# Antibody edits against a Comamonas phage tail assembly protein

The target is a phage tail assembly protein from Comamonas: MSNKTVENNDNSKSVTLDTPLTLPSGTVITTVIVRKPSAGALRGLALSDLLRLQTDAIQTILPRVTEPMIVKQEVQNLDPADLVQLGTAVSSFLLPKADRADFQSE

The starting antibody Fv, numbered sequentially along each chain, is: VH: QVQLKQSGPGLVQPSQSLSITCTVSGFSLTSYSVHWVRQSPGKGLEWLGVIMKSGFTFYNTPFTSRLSINKDNSKSQVFFKMNSLQSNDTAIYYCARMVLRRKGQDEYWGQGTLVTVSA VL: DILLTQSPVILSVSPGERVSFSCRASQSVGNAVHWYQQRTNGSPRLLIKYSSTLADGIPSRFSGSGSGTDFTLSINSVESEDIADYYCQQPNPLILTFGAGTKLELK

Predicted starting complex, target first:
Amino acid sequence: MSNKTVENNDNSKSVTLDTPLTLPSGTVITTVIVRKPSAGALRGLALSDLLRLQTDAIQTILPRVTEPMIVKQEVQNLDPADLVQLGTAVSSFLLPKADRADFQSE
Amino acid sequence: QVQLKQSGPGLVQPSQSLSITCTVSGFSLTSYSVHWVRQSPGKGLEWLGVIMKSGFTFYNTPFTSRLSINKDNSKSQVFFKMNSLQSNDTAIYYCARMVLRRKGQDEYWGQGTLVTVSA
Amino acid sequence: DILLTQSPVILSVSPGERVSFSCRASQSVGNAVHWYQQRTNGSPRLLIKYSSTLADGIPSRFSGSGSGTDFTLSINSVESEDIADYYCQQPNPLILTFGAGTKLELK
Repeated sequence: MSNKTVENNDNSKSVTLDTPLTLPSGTVITTVIVRKPSAGALRGLALSDLLRLQTDAIQTILPRVTEPMIVKQEVQNLDPADLVQLGTAVSSFLLPKADRADFQSE
Repeated sequence: QVQLKQSGPGLVQPSQSLSITCTVSGFSLTSYSVHWVRQSPGKGLEWLGVIMKSGFTFYNTPFTSRLSINKDNSKSQVFFKMNSLQSNDTAIYYCARMVLRRKGQDEYWGQGTLVTVSA
Repeated sequence: DILLTQSPVILSVSPGERVSFSCRASQSVGNAVHWYQQRTNGSPRLLIKYSSTLADGIPSRFSGSGSGTDFTLSINSVESEDIADYYCQQPNPLILTFGAGTKLELK
């Protein structure tokens, strides 16, 4: 389970949580797929706020782009380091493809 | 071999604009981002913004309304412009090619440009 | 923004002594902390990248360690040419931040 390989590409990124998230159903989420935001997923959000990792902006967009979906209530229960990890994955899609390497771990 | 050379020192009157040209050699602006940092006694080292190899720009929040960074790839020049200077903008301004999150990248700084905003 | 807090503000040492500089981040940055030296009238000079990797041309008396939020720069035997200001920096992800610095001086 912890060694599962998940495909990364131009439209999605796999993020392994430092602190697994337990849902009310008892399901434990250890890996989250972050999808490239559509224009609709960006509604009501400033791109600059996402690129600055503003907490409110990241918490708002995550339910729109995560698989499995992390609903807004559960986003508030994320470990802060995982919120940053997920926010960084989202923000990386907002840069031109040529520039993304400067902001992703090698 | 890699160098970033900045235009000389400046005296700026309050509310006027600052312009600095950073001329790079030993690398292409189509391959590397150039960052701008200033250093003042009151705030130390403060990141101002970046122009990326694609031409995308991003500025630190306090400067978004008055900072403009542009470049001419064919002339290997990066142009820094900041409007509405006040006395607390007195600082040494640097352009730099930074490591960031790319482990194989070396880092190079310009010589700095002292900018004094008169009272 | 990620805040970097450096301590102490000033370190006063004799040549040959071991010295350590502290940098604390307000949230985890993994190993993404870089250390800089700045001598009087000089530009910042990269010393340590990624918490512990010496930059090219840096003497082996410099070392770095730490991950997460707590980072340390060390000089195992201070030389007079090491008199400078020392800064930590993090590159997360678009907004870079620097610590306020620690001044190293000779007694």

All structures here are computer models, and all binding outcomes are predictions rather than measurements.

1. VL L94H changes a CDR-L3 leucine that rests against target Leu51, Leu95 and Phe103. How would it fare against the parent, the best design so far? Likely worse. The variant cannot be placed on the target with confidence. Polar histidine probably suits this hydrophobic cluster poorly.

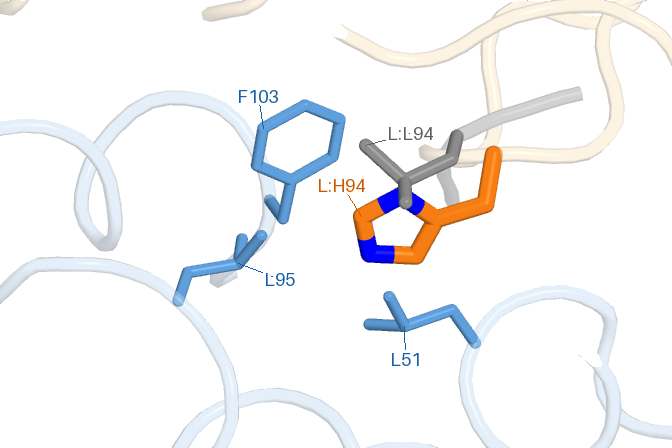
VL L94H laid onto the parent's pose near target Leu51, Leu95 and Phe103, with the old side chain gray, the new one orange and the target's residues blue. Only one of the repeated predictions is pictured each time, with dashes for its possible hydrogen bonds; the discussion ignores those that don't recur across predictions.

2. VL Asn92, in CDR-L3, only grazes target Leu53, Val84 and Thr88. Is N92V deleterious to binding? No, it is predicted to be neutral, so the parent stays. Valine skims the same residues, apparently too lightly for its hydrophobicity to count, while VH Met52 picks up target Leu95.

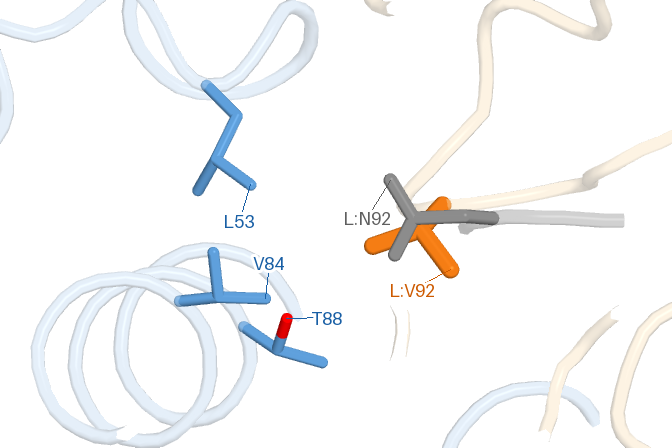
VL N92V beside target Leu53, Val84 and Thr88.

3. VL Ile95, in CDR-L3, lies against target Arg52. Is I95L an upgrade? No, the prediction is more of a sidegrade, and it is not kept. Leucine touches Arg52 more lightly. VH Met52 gains target Leu95 while VH Arg102 loses its salt bridge to target Asp102, and these changes may offset each other.

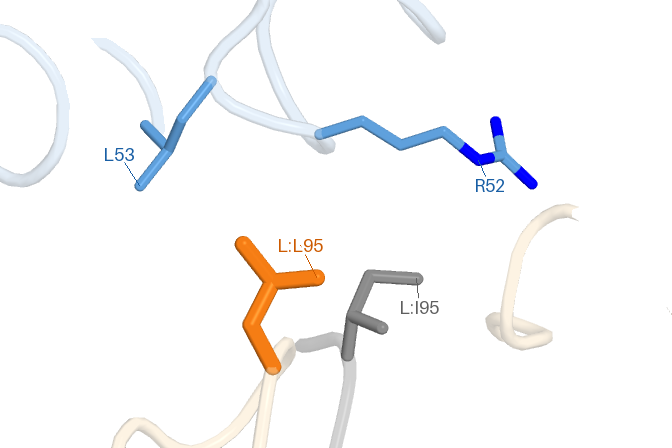
VL I95L beside target Arg52 and Leu53.

4. VH L100T + VL S28N + VL G30L alters a CDR-H3 leucine touching target Asp102 and two CDR-L1 residues with no steady contact. Does it make the association less stable? No, the modelled association becomes more stable, and this design becomes the parent. VH Thr100 still meets Asp102, although VH Arg102 stops packing there. VL Asn28 reaches target Pro80, and VL Leu30 covers target Ala81 and Val84. The added coverage of this nonpolar helix surface plausibly helps, but the edits are judged together.

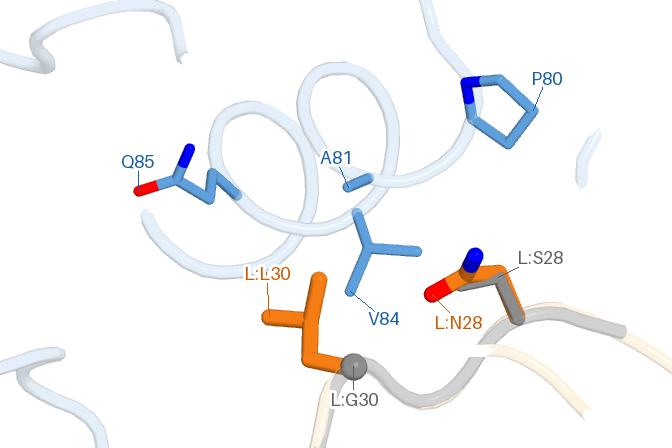
VL S28N + G30L near target Pro80, Ala81, Val84 and Gln85, with the old binder laid onto the new pose.

5. In CDR-H2, VH Phe56 sits on target Leu95 and Pro96, and VH Tyr59 brushes target Arg52. VL Asn28 touches target Pro80. True or false: VH F56Y + VH Y59R + VL N28S would outperform the parent. False, it is predicted to underperform by a wide margin, and no reliable pose emerges. A hydroxyl on a hydrophobic patch or a positive charge near Arg52 could be responsible, but neither is tested alone.

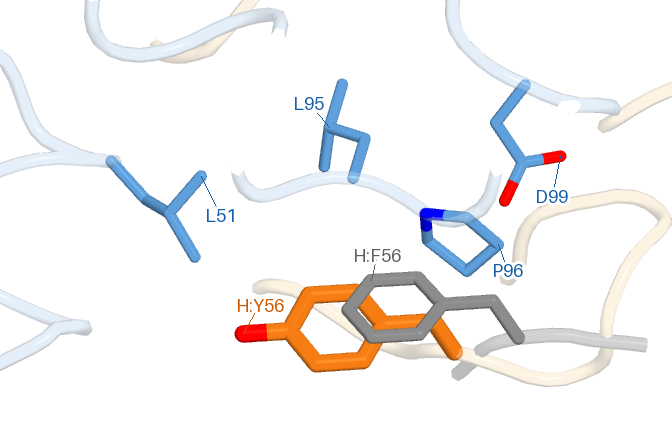
VH F56Y near target Leu51, Leu95, Pro96 and Asp99.

6. VH R102P + VL N28S + VL L94A replaces a CDR-H3 arginine salt-bridged to target Asp102, the asparagine on target Pro80, and the leucine on target Leu51 and Phe103. How would this variant fare? Likely worse than the parent. The pose shifts: VH Pro102 lies against target Ser105 and Glu106, and VL Ser28 only skims the helix at Pro80. VL Ala94 keeps its neighbours and adds a backbone hydrogen bond to target Arg52, while VH Phe56 leaves target Pro96. Losing the salt bridge and hydrophobic bulk may outweigh the new contacts, though the blame cannot be divided.

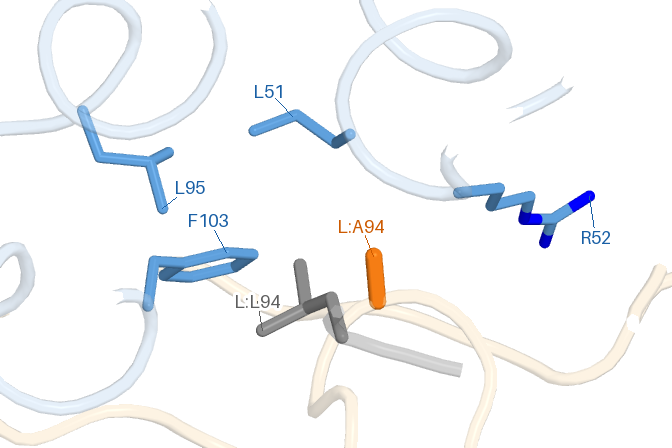
VL L94A among target Leu51, Arg52, Leu95 and Phe103.

7. In the current parent, VL Asn92 just brushes target Leu53. Is N92V deleterious here? No, it is again computed to be neutral and is set aside. Valine grazes target Leu53 and Val84, probably burying little surface, and added packing by VH Arg102 on target Ala101 and Asp102 brings no clear gain.

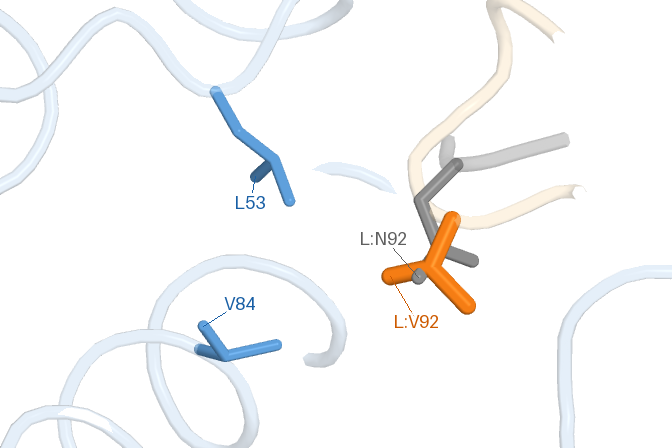
VL N92V beside target Leu53 and Val84.

8. VL Leu30 covers target Ala81 and Val84. Is L30N an upgrade? No, it is a predicted downgrade. Asparagine keeps these contacts and even forms a hydrogen bond to the backbone of Ala81. That bond probably does not repay the cost of taking an amide out of water and setting it on a nonpolar surface. This supports a role for leucine in the gain at step 4.

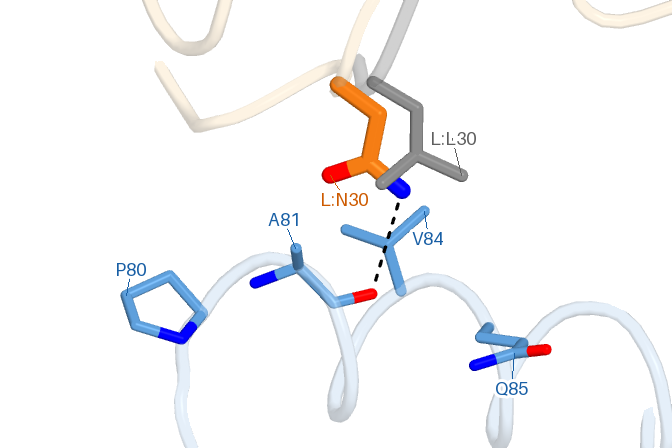
VL L30N near target Pro80, Ala81, Val84 and Gln85.

9. VL Pro93, in CDR-L3, nestles among target Leu51, Arg52, Leu53 and Phe103. Does P93D make the association less stable? Yes, according to the prediction. Aspartate retains only Phe103 and forms no salt bridge with Arg52. A carboxylate seems ill suited to this largely hydrophobic niche.

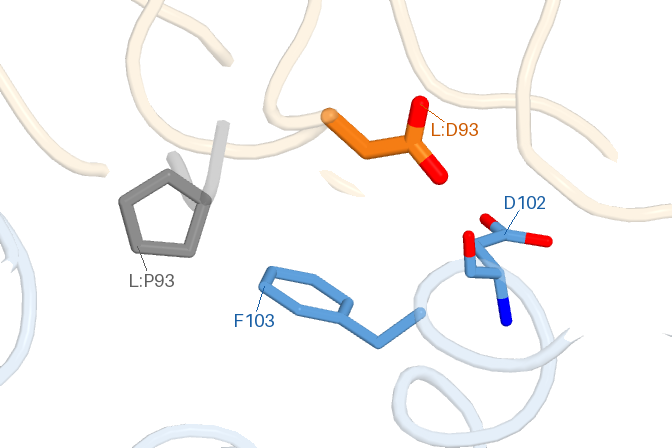
VL P93D near target Asp102 and Phe103, with the old binder laid onto the new pose.

10. VH Arg101, in CDR-H3, runs along target Phe103, Gln104 and Ser105. True or false: R101Y would outperform the parent. False, it is expected to underperform. Tyrosine meets target Asp102 and Phe103 but gives up the loop beyond them. VH Ser33 gains a hydrogen bond to Asp102, but VH Arg102 loses its salt bridge and VL Pro93 loses target Leu51 and Arg52. Arginine's flexibility and charge may better suit this acidic end of the target.

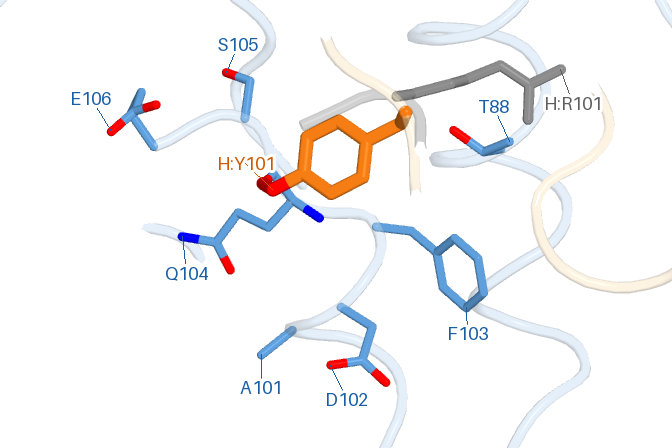
VH R101Y near target Thr88 and the stretch from Ala101 to Glu106, with the old binder laid onto the new pose.

11. VL N92W puts a large aromatic ring where asparagine grazes target Leu53. How would it fare? Likely on par with the parent, which stays. Tryptophan settles against target Leu53, Val84 and Thr88, but VL Pro93 loses target Arg52. There seems to be room for bulk here, without a net reward.

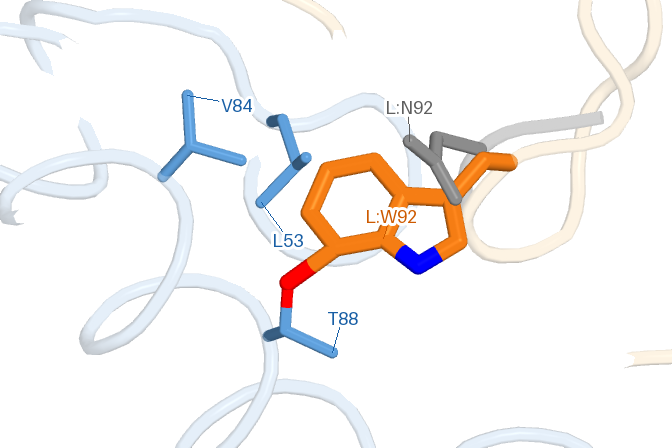
VL N92W beside target Leu53, Val84 and Thr88.

12. VL Ile95 still rests on target Arg52. Is I95L deleterious in this parent? No, it is predicted to be neutral, and isoleucine stays. Leucine makes the same contact, suggesting that either isomer can lie along the arginine's aliphatic stem.

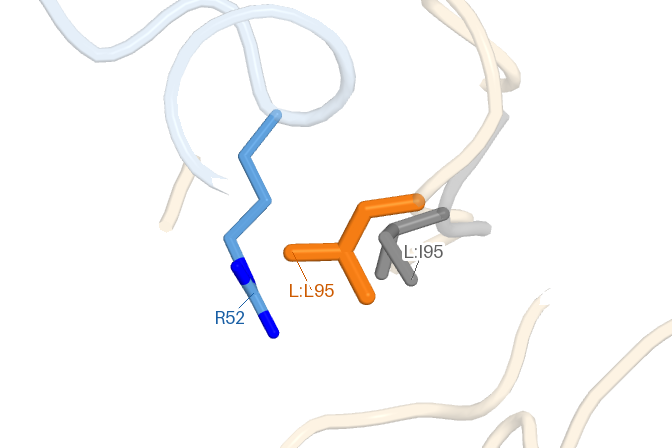
VL I95L beside target Arg52.

13. VL P93A removes the ring that contacts target Leu51, Arg52, Leu53 and Phe103. Is it an upgrade? Yes, a predicted upgrade, and it becomes the parent. Alanine touches only Arg52 and Leu53, but neighbouring VL Leu94 now makes a backbone-to-backbone hydrogen bond with Leu51. VL Gln27 bonds to the backbone of Leu53, and VH Phe58 reaches target Leu95, while VH Ser54 leaves target Pro96. Releasing proline's constraint probably lets the loop seat better, with a methyl group preserving some nonpolar contact.

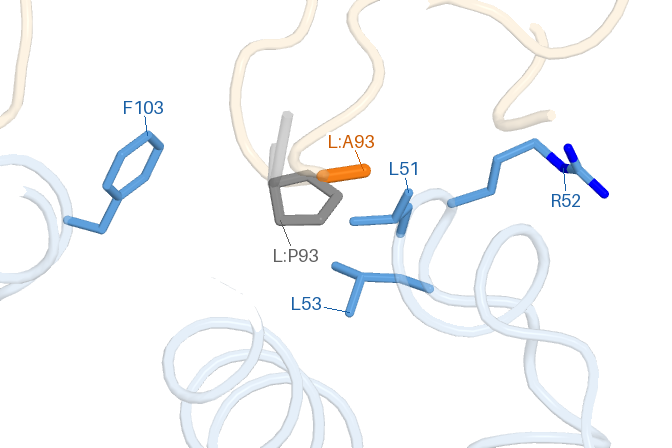
VL P93A among target Leu51, Arg52, Leu53 and Phe103.

14. VH Phe56 spans target Leu95 and Pro96. Does F56V make the association less stable? Yes, the modelled association becomes much less stable. Valine reaches only Pro96. Across the interface, VL Leu94 loses target Ser91, and VL Ile95 loses its packing and backbone hydrogen bond with target Leu51. Hydrophobicity alone seems insufficient: the ring's reach may help hold the whole binder in place.

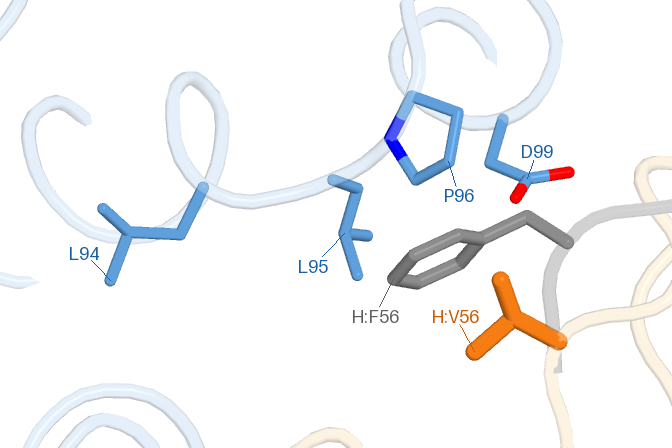
VH F56V near target Leu94, Leu95, Pro96 and Asp99.

15. VL Ala93 touches target Arg52 and Leu53. True or false: A93G would outperform the parent. False, it is predicted to underperform. Glycine only grazes target Leu51, Leu53 and Phe103. VL Ile95 loses its backbone bond to Leu51, VL Leu94 leaves target Ser91, and VH Phe58 leaves target Leu95. Without the methyl group, the loop probably packs less well and is too flexible.

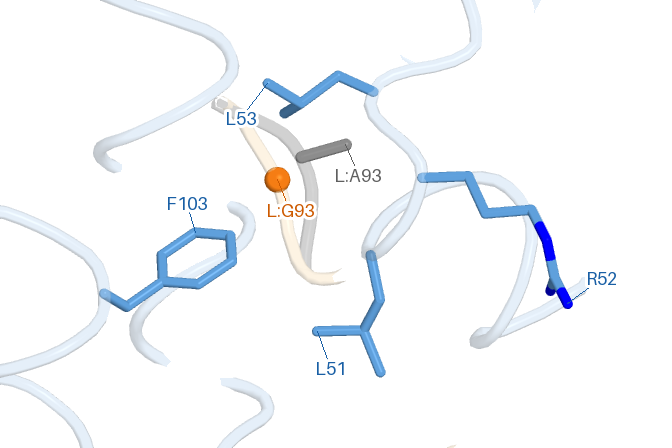
VL A93G among target Leu51, Arg52, Leu53 and Phe103.

16. VL Asn92, now next to Ala93, lightly touches target Leu53, Val84 and Thr88. How would N92V fare in this setting? Likely better than the parent, and it is kept. Valine now presses against Leu53. Since the same edit was neutral beside proline, alanine may position the loop so that this hydrophobic contact pays off.

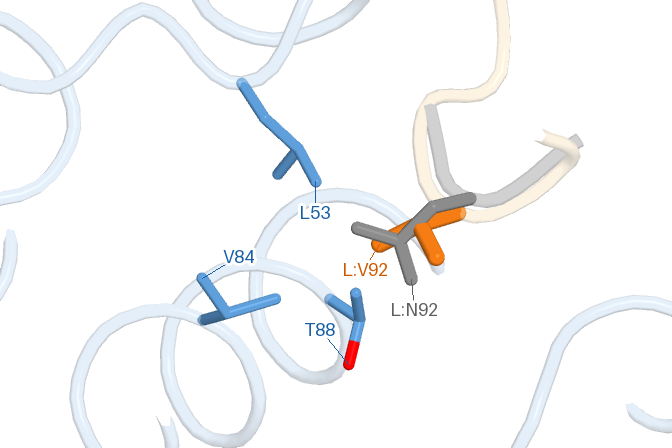
VL N92V beside target Leu53, Val84 and Thr88.

The best design carries VH L100T + VL S28N + VL G30L + VL N92V + VL P93A and is predicted to bind far better than the start, with a confidently modelled interface: VH: QVQLKQSGPGLVQPSQSLSITCTVSGFSLTSYSVHWVRQSPGKGLEWLGVIMKSGFTFYNTPFTSRLSINKDNSKSQVFFKMNSLQSNDTAIYYCARMVTRRKGQDEYWGQGTLVTVSA VL: DILLTQSPVILSVSPGERVSFSCRASQNVLNAVHWYQQRTNGSPRLLIKYSSTLADGIPSRFSGSGSGTDFTLSINSVESEDIADYYCQQPVALILTFGAGTKLELK

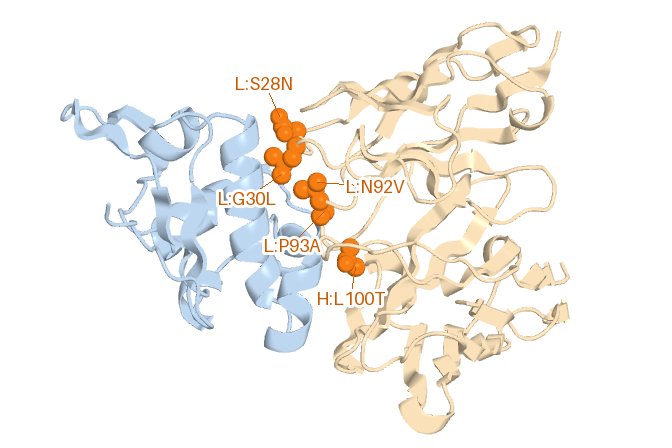
The whole final complex, with the target pale blue, the binder pale orange and the side chains that differ from the start as orange spheres.

The predictions favor hydrophobic coverage of the target's nonpolar patches. Target Leu51, Leu95 and Phe103 suit leucine at VL 94, target Leu95 and Pro96 suit phenylalanine at VH 56, and target Ala81 and Val84 suit leucine at VL 30. Around target Leu51 to Leu53, they favor a CDR-L3 that can pair backbone with backbone, with small, nonpolar alanine at VL 93 and, alongside it, valine at VL 92. Isoleucine and leucine served equally at VL 95 in the earlier parents.

At the target's acidic end, the predictions favor keeping VH Arg101 along Asp102 to Gln104. The best model also pairs VH Arg102 and VH Lys53 with target Asp102, and hydrogen-bonds VH Ser54 to target Asp99, though none of these is tested alone. The choices to avoid are polar or charged side chains on the hydrophobic patches, a short side chain at VH 56, tyrosine at VH 101 and glycine at VL 93.